# A minibinder for a putative restriction endonuclease from Bacteroidota

Target sequence: MFFEIFSFLKKHPCKVYSAPFDVRFSRDPAYSKIDSVVQPDISVICDLSKLDDKGCFGAPDLVVEVLSPGNSRVELQNKYELYEEFGVREYWIVHPTDCTVLIYTLVEGKFVPSRLFTSGDVITSTVLPGFVLDLEGVFSQD

Starting binder: RSEEFRKEFQKELIKFLKENGWKEKKEDDEIIYYNKNGTEVIFDGDRVYIILSNEEDLIFLLKYLIILTVKLTRKEIKKRQ

Folding the sequences together gives this model.
């Protein structure tokens, strides 16, 4: 059935990538110079025109970062400012040992923080209606 | 992320896909796991990328990617203890 094959070519409008995956930002209107490159742990991109053979050019819709011991305060501040400036819609900061999640949602060009979520919480996403994550399942392992 | 982290990430993700009934195929230098809906998880060296067929598969995979990243990061932190 040839139409079943073509039906499989109808892709969901969003794509998910795990690191290593380059996300590149440029303030140059001509796009001749890349200002910053990051590799988020997880990226969700719903504007597929941003995707090329080098990764993502411009802001993903959702970025999830799981903090590791090597993260500096300066690095974390730079990522926050970068993601806000370029229009990441949701930015999740996951503290794997504190077992918390903080979600920044972009509202009129500024990140607005959520309350701090913990193991007893279920969180959702504005980028992905219907996505539900039970934090007990995330943090109960080991 | 370290090379050891990336290797274990891929190993655990492959195990998860197999346990959930995904089929394997090989194309050139790529190993591809696919489900009945046509979603593909593609392993190309140390790179992993996903071609989604629907939102259900996106939600399913995203949950596991978050869980796995947390698990392995916590394991990495404990090794430095």
């Amino acid at each position: 059935m040839f139409f079943e094959i073509f039906s499989f070519l109808k892709k969901h409008p969003c794509k998910v990538y795990s690191a290593p995956f380059d996300v590149r930002f440029s303030r140059d209107p001509a796009y001749s110079k890349i200002d910053s490159v990051v590799q988020p742990d997880i990226s969700v991109i719903c504007d597929l025109s941003k995707l090329d053979d080098k990764g993502c050019f411009g802001a993903p819709d959702l970025v999830v970062e799981v903090l590791s011991p090597g993260n500096s305060r300066v690095e974390l501040q730079n990522k926050y400012e970068l993601y806000e400036e370029f229009g990441v819609r949701e930015y999740w900061i996951v503290h794997p040992t504190d077992c918390t999640v903080l979600i920044y949602t972009l509202v009129e060009g500024k990140f607005v923080p959520s309350r701090l979520f913990t193991s007893g919480d279920v969180i959702t996403s504005t980028v992905l209606p219907g996505f539900v994550l039970d934090l007990e399942g995330v943090f109960s392992q080991d | 992320r370290s090379e050891e982290f990336r290797k274990e990430f891929q190993k655990e993700l492959i195990k998860f896909l197999k346990e959930n009934g995904w089929k394997e195929k090989k194309e050139d230098d790529e190993i591809i796991y696919y489900n009945k809906n046509g979603t593909e998880v593609i392993f190309d060296g140390d790179r992993v990328y996903i071609i989604l067929s629907n939102e259900e598969d996106l939600i399913f995979l995203l949950k596991y990617l978050i869980i796995l990243t947390v698990k392995l990061t916590r394991k990495e932190i404990k090794k430095r203890q």

All structures and effects described here are model predictions, and none has been tested by experiment.

## Helix 2 and strand 4

The first variant, E55Q+L58A near the start of the binder's helix 2, ranks about level with the starting design. Q55 trades contact with target H12 for contact with L128 and a hydrogen bond to the C14 backbone. The small A58 gives up leucine's fit against target H12 and L128. Gain and loss may cancel, and neither replacement is kept.

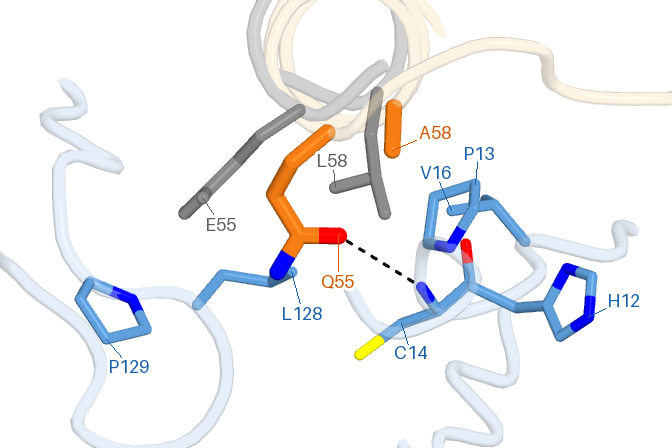
E55Q+L58A near target H12, C14 and L128, with old side chains gray, new ones orange and target residues blue. These views use one predicted model apiece and draw its polar contacts as dashes; the discussion ignores those that don't recur across predictions.

Y49E+K63A ranks higher and becomes the working design. On strand 4, Y49 simply rests against target Y17, whereas E49 keeps that contact, hydrogen-bonds to the tyrosine and forms a salt bridge with target K15. In helix 2, A63 largely withdraws from target L133. The new polar pairing is a plausible cause, though either replacement could contribute.

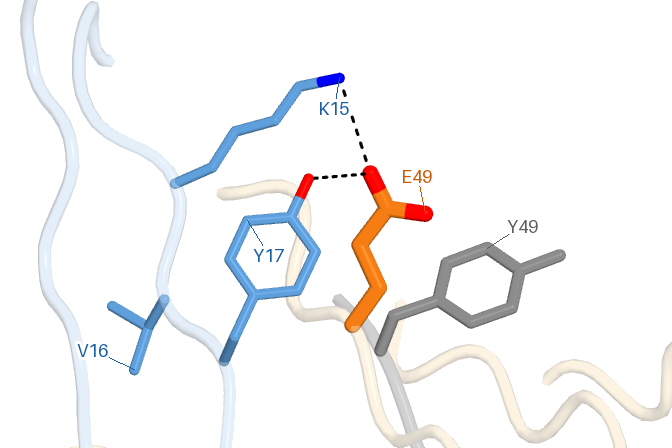
Y49E beside target K15, V16 and Y17.

With S53A+I67K the ranking rises again, and both replacements are carried forward. Loop position 53 only grazes target K10, K11 and H12, before and after. In helix 2, K67 lies against target G137 and V138 as isoleucine did, but adds a hydrogen bond to the G137 backbone. Lysine suits such a spot because its hydrocarbon stem ends in a hydrogen-bond donor.

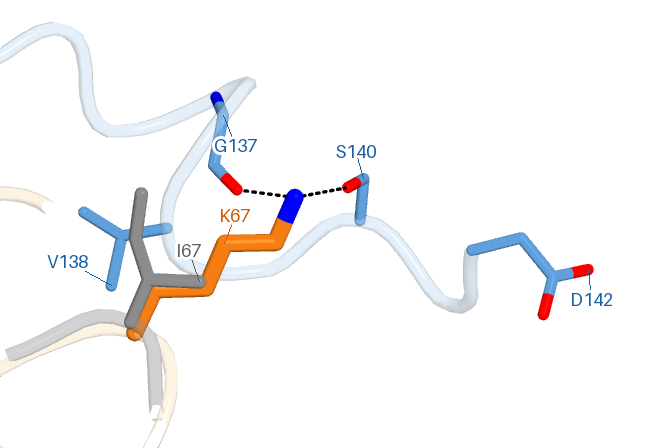
I67K near target G137, V138 and S140.

E49Y+A53S restores two original residues and ranks lower than the working design. Y49 still touches target Y17 but loses the hydrogen bond to it and the salt bridge to K15, while position 53 stays marginal. This strengthens the case for glutamate at 49.

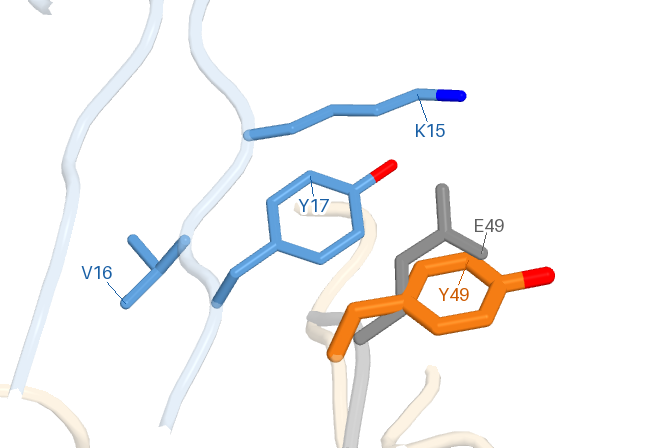
E49Y beside target K15, V16 and Y17.

A63G+K67S leaves the ranking essentially unchanged and is not adopted. Position 63 has little contact with the target as either residue. S67 loses lysine's contacts with target G137 and V138, but a backbone hydrogen bond links it to target Q141, and binder R74 also bonds to that residue. A different polar arrangement can apparently serve here.

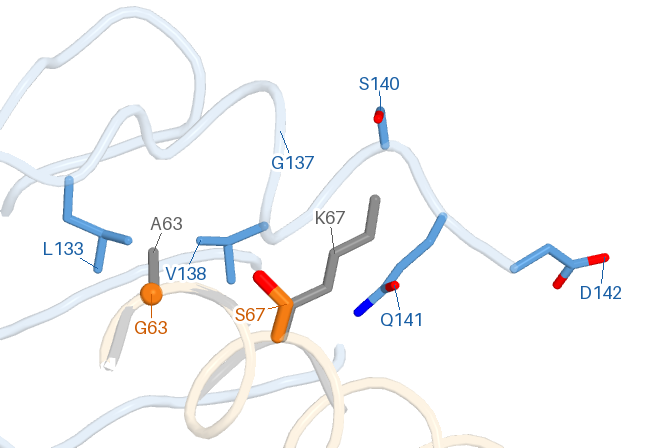
A63G+K67S near target L133, G137, V138 and Q141.

## The N-terminus and the sides of the interface

R1Y+L62T ranks far lower. Y1 still hydrogen-bonds to target D41 and the V66 backbone, but cannot make arginine's salt bridge to D41. T62 stays against target F131 with a smaller, more polar side chain. Elsewhere, binder V48 and I50 lose their backbone pairing with target S18 and V16. That wider disturbance may explain the size of the drop, though it cannot be assigned to one replacement.

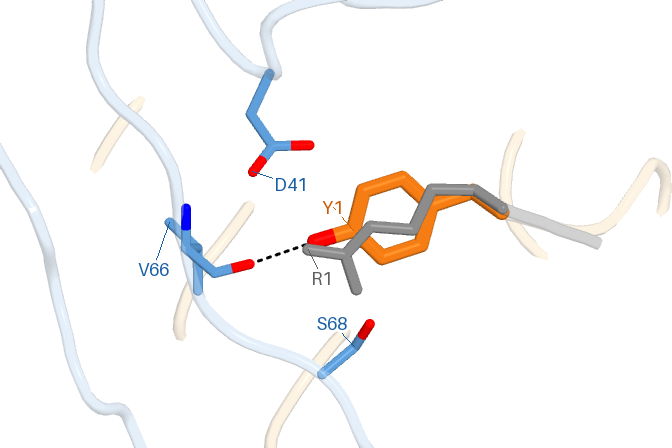
R1Y near target D41, V66 and S68.

The next variant, I51Y+R74M, ranks below the working design. On strand 4, Y51 keeps isoleucine's contact with target K15 and adds a hydrogen bond, yet neighboring V48 loses its pairing with target S18. In helix 2, M74 touches target P96 and T97 but cannot donate arginine's hydrogen bonds to the P96 and F139 backbones. Either loss could matter.

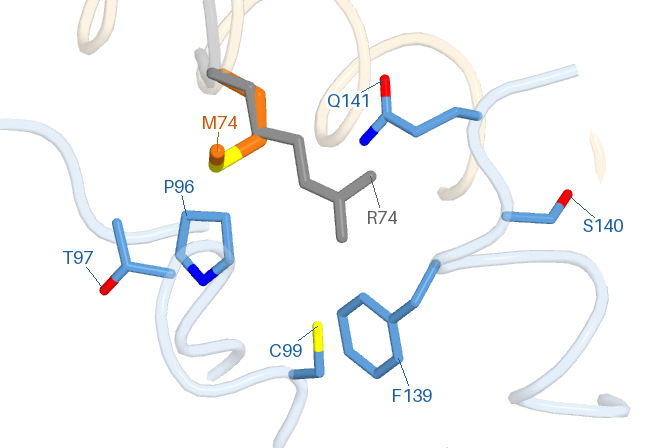
R74M near target P96, T97 and F139.

E55L+L65V makes no real difference to the ranking, so the working design stands. L55 meets target G130 just as glutamate did, and V65 settles against target I42, which leucine only brushed. The acid at 55 appears dispensable.

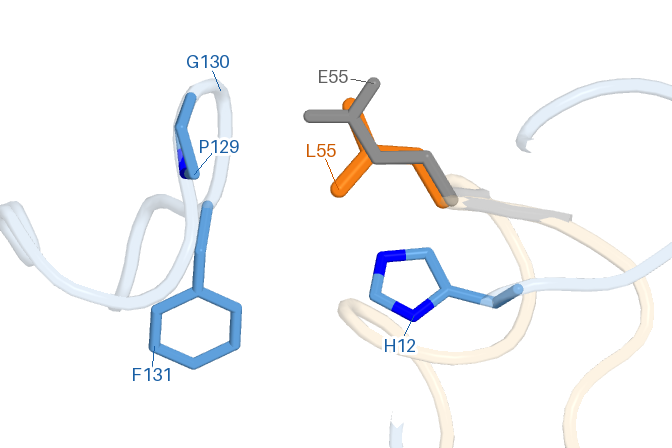
E55L near target H12, G130 and F131.

For I51P+K67I, the ranking falls. P51 retreats from target K15, and proline, with its constrained backbone and missing amide hydrogen, is generally awkward in a strand. I67 retains contact with target V138 but loses the hydrogen bond to G137. Both are reasonable suspects.

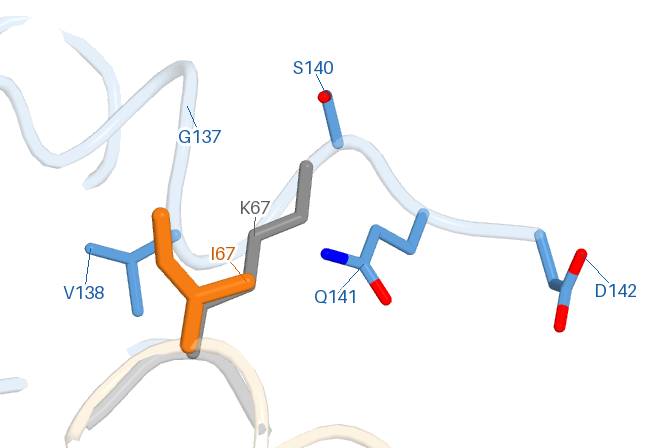
K67I near target G137, V138 and S140.

E55Q+T73V ranks about the same as the working design and is set aside. Q55 exchanges contact with target G130 for hydrogen bonds to H12 and the P129 backbone. Farther along helix 2, V73 occupies threonine's place against target V66, S68 and P96. The two side chains have similar shapes, so the hydroxyl seems unnecessary, and the added bonds at 55 bring no evident benefit.

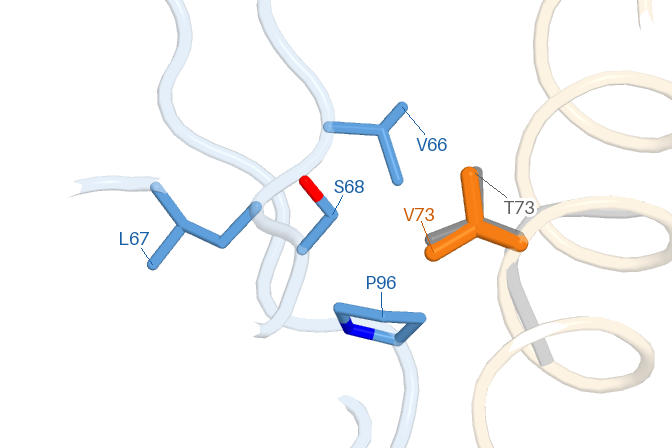
T73V against target V66, S68 and P96.

R1F+L52M comes out lower in the ranking. F1 touches target D41 but has neither the salt bridge nor the hydrogen bond to the V66 backbone. In the loop after strand 4, M52 preserves the backbone bond to target H12 and also reaches V16. Since both aromatic replacements at position 1 accompany a drop, the positive charge facing D41 probably helps.

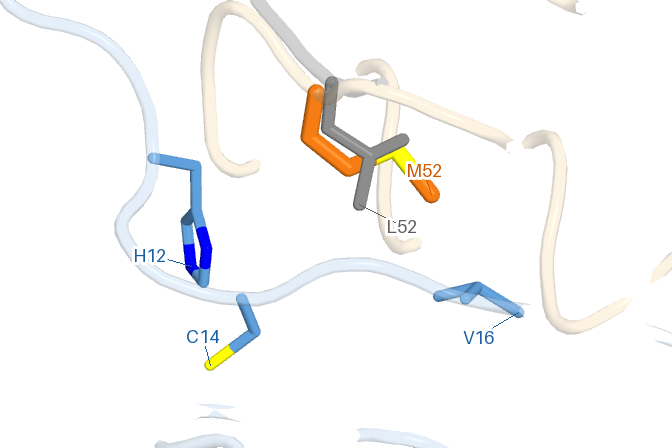
L52M near target H12, C14 and V16.

## The target's loops

R6I+R74Q holds level and is not carried forward. In helix 1, I6 lies against target P20 as arginine did. Q74 keeps its contact and hydrogen bond with target P96 but lets go of F139. Arginine's full reach at 74 therefore looks optional.

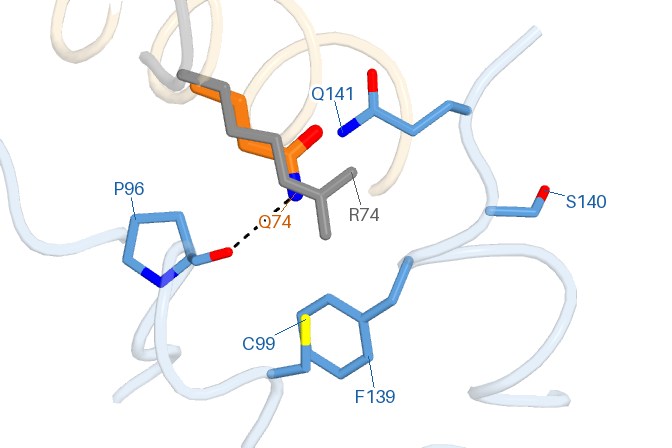
R74Q near target P96 and F139.

R47Y+I59D ranks higher, and this variant is the new working design. In the loop before strand 4, Y47 retains arginine's contacts with target Y17 and F21 and adds P20, ring-bearing residues that suit an aromatic partner. Adjacent V48 gains contact and another backbone hydrogen bond with target S18. D59 stays against target F131, and the contacts do not explain why an acid would help there. The closer fit around 47 is the likelier cause, but it is not tested alone.

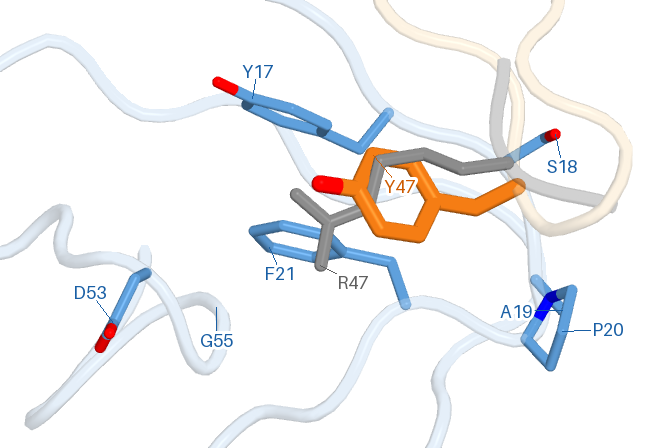
R47Y near target Y17, S18, P20 and F21.

I51H+A53Y ranks lower. H51 touches target K15 as isoleucine did, and Y53 makes firmer contact with target K11 than alanine, so the contacts offer no clear explanation. All three variants that replace I51 rank lower, perhaps because a beta-branched side chain supports the strand, although each carries a second replacement.

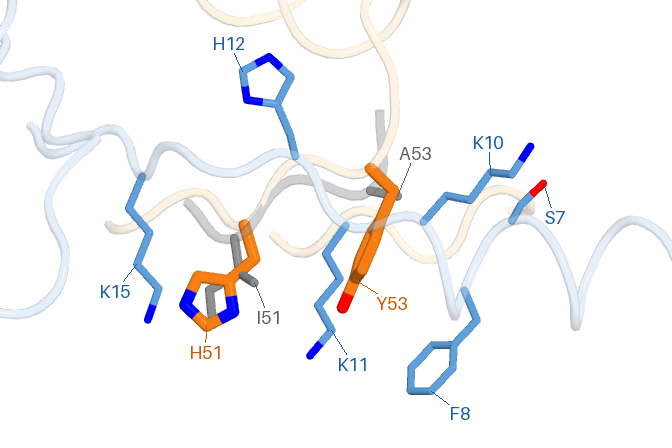
I51H+A53Y near target K10, K11, H12 and K15.

N54L+K67V also ranks beneath the working design. Loop residue N54 only skims target H12, and leucine makes no lasting contact at all. K67, which now hydrogen-bonds to target S140 as well as the G137 backbone, gives way to a valine that merely touches V138. Alongside the isoleucine and serine variants, this suggests that position 67 does better with a polar residue.

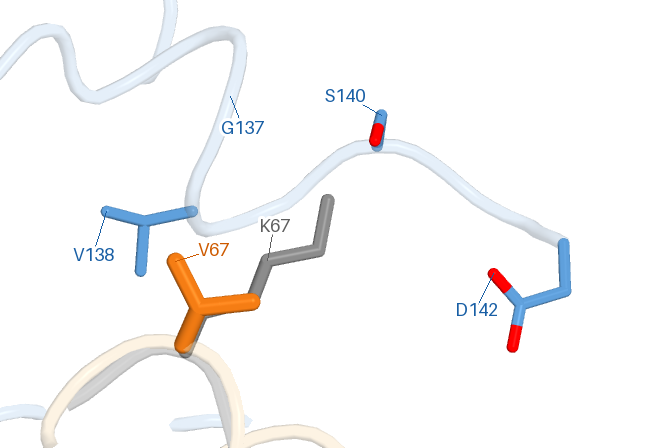
K67V near target G137, V138 and S140.

## The helix face and the paired strands

With D46T+V70A the ranking hardly moves, and the working design is retained. Loop position 46 stays at the fringe of target P20. In helix 2, A70 gives up most of valine's contact with target V66, P96 and F139, and binder R74 loses its hydrogen bonds to P96 and F139. The contacts do not explain why this costs so little, but they caution against treating every interaction as essential.

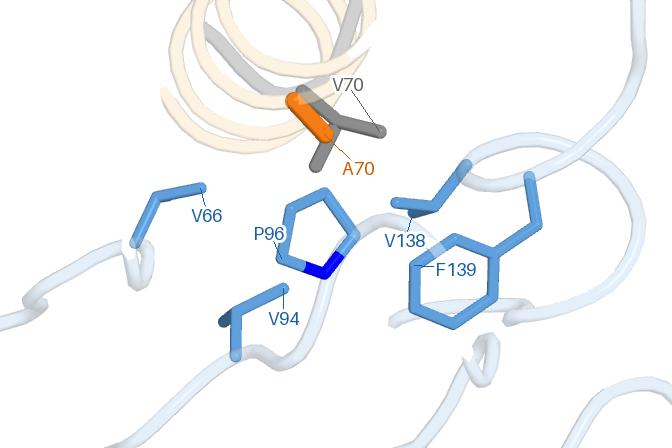
V70A facing target V66, P96 and F139.

E49L+V70Y ranks lower. L49 remains beside target K15 and Y17 but can form neither the salt bridge nor the hydrogen bond. The bulky Y70 leaves target V66 and reaches C99 and V138, while binder R74 loses its bond to F139. Crowding may contribute, and the result again fits a preference for glutamate at 49.

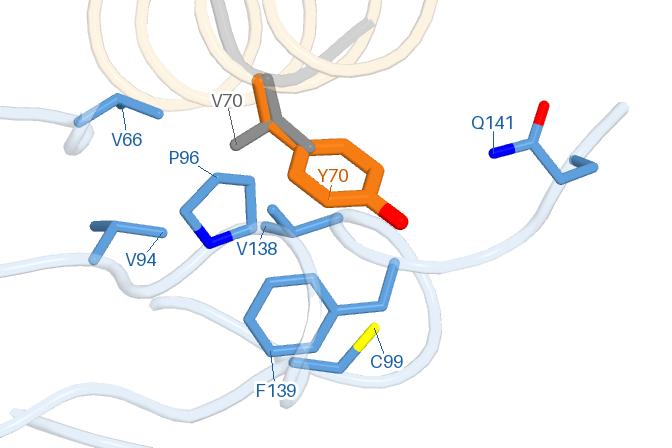
V70Y among target V66, P96, C99, V138 and F139.

I50E+L58Q ranks far below the working design. On strand 4, E50 loses isoleucine's side-chain contact and backbone pairing with target V16 and touches Y17 instead, while binder V48 loses its hydrogen bonds to target S18. Q58 shifts from target H12 and L128 to C14 and V16. Because alanine was tolerated at 58, the likelier problem is placing charged or polar groups by the nonpolar V16 and disrupting the strand pairing.

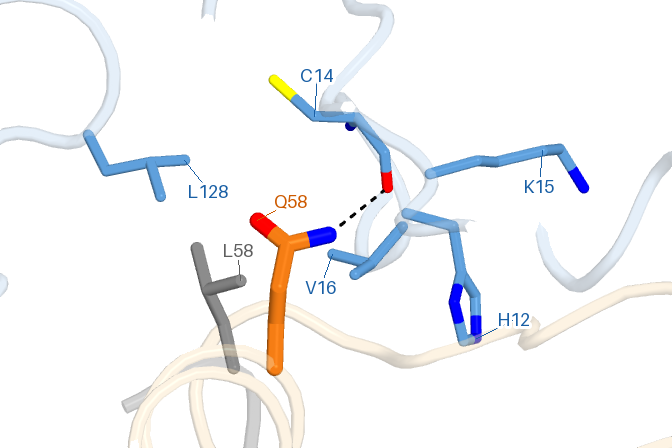
L58Q near target H12, C14, V16 and L128.

## The complete interface

The best design overall combines R47Y, Y49E, S53A, I59D, K63A and I67K. It ranks far higher than the start, and its interface is predicted with confidence.

Final binder: RSEEFRKEFQKELIKFLKENGWKEKKEDDEIIYYNKNGTEVIFDGDYVEIILANEEDLDFLLAYLIKLTVKLTRKEIKKRQ

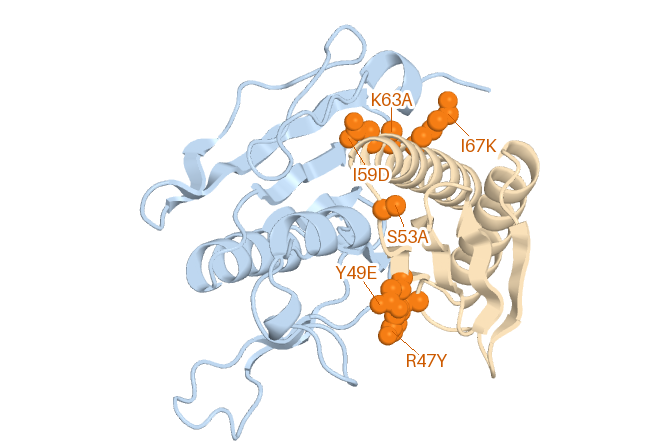
The final complex, with the target pale blue, the binder pale orange and side chains that differ from the start as orange spheres.

## What the target wants from a binder

The predictions favor a binder strand paired with the target's K15 to S18 strand through the backbones of binder V48 and I50; both of the largest drops involve losing that pairing. Along this stretch they favor an aromatic residue at 47 against target Y17, P20 and F21, glutamate at 49 for target K15 and Y17, and isoleucine at 50 and 51.

Helix 2 supplies the other main surface, with binder L62 against target F131, I66 against I42, and compact side chains at 70 and 73 facing V66 and P96. At its edge, the predictions favor a polar residue at 67, such as lysine, near target G137 and S140. They also favor arginine at binder position 1, opposite target D41. Binder positions 55 and 63 accept varied side chains, and 74 accepts glutamine as well as arginine.

The changes to avoid are a charge at 50, an aromatic residue at 1, and nonpolar residues at 49 or 67, with added caution about replacing I51, making 62 polar or enlarging 70. Every variant changes two positions, so these preferences remain inferences, best supported where different pairings agree.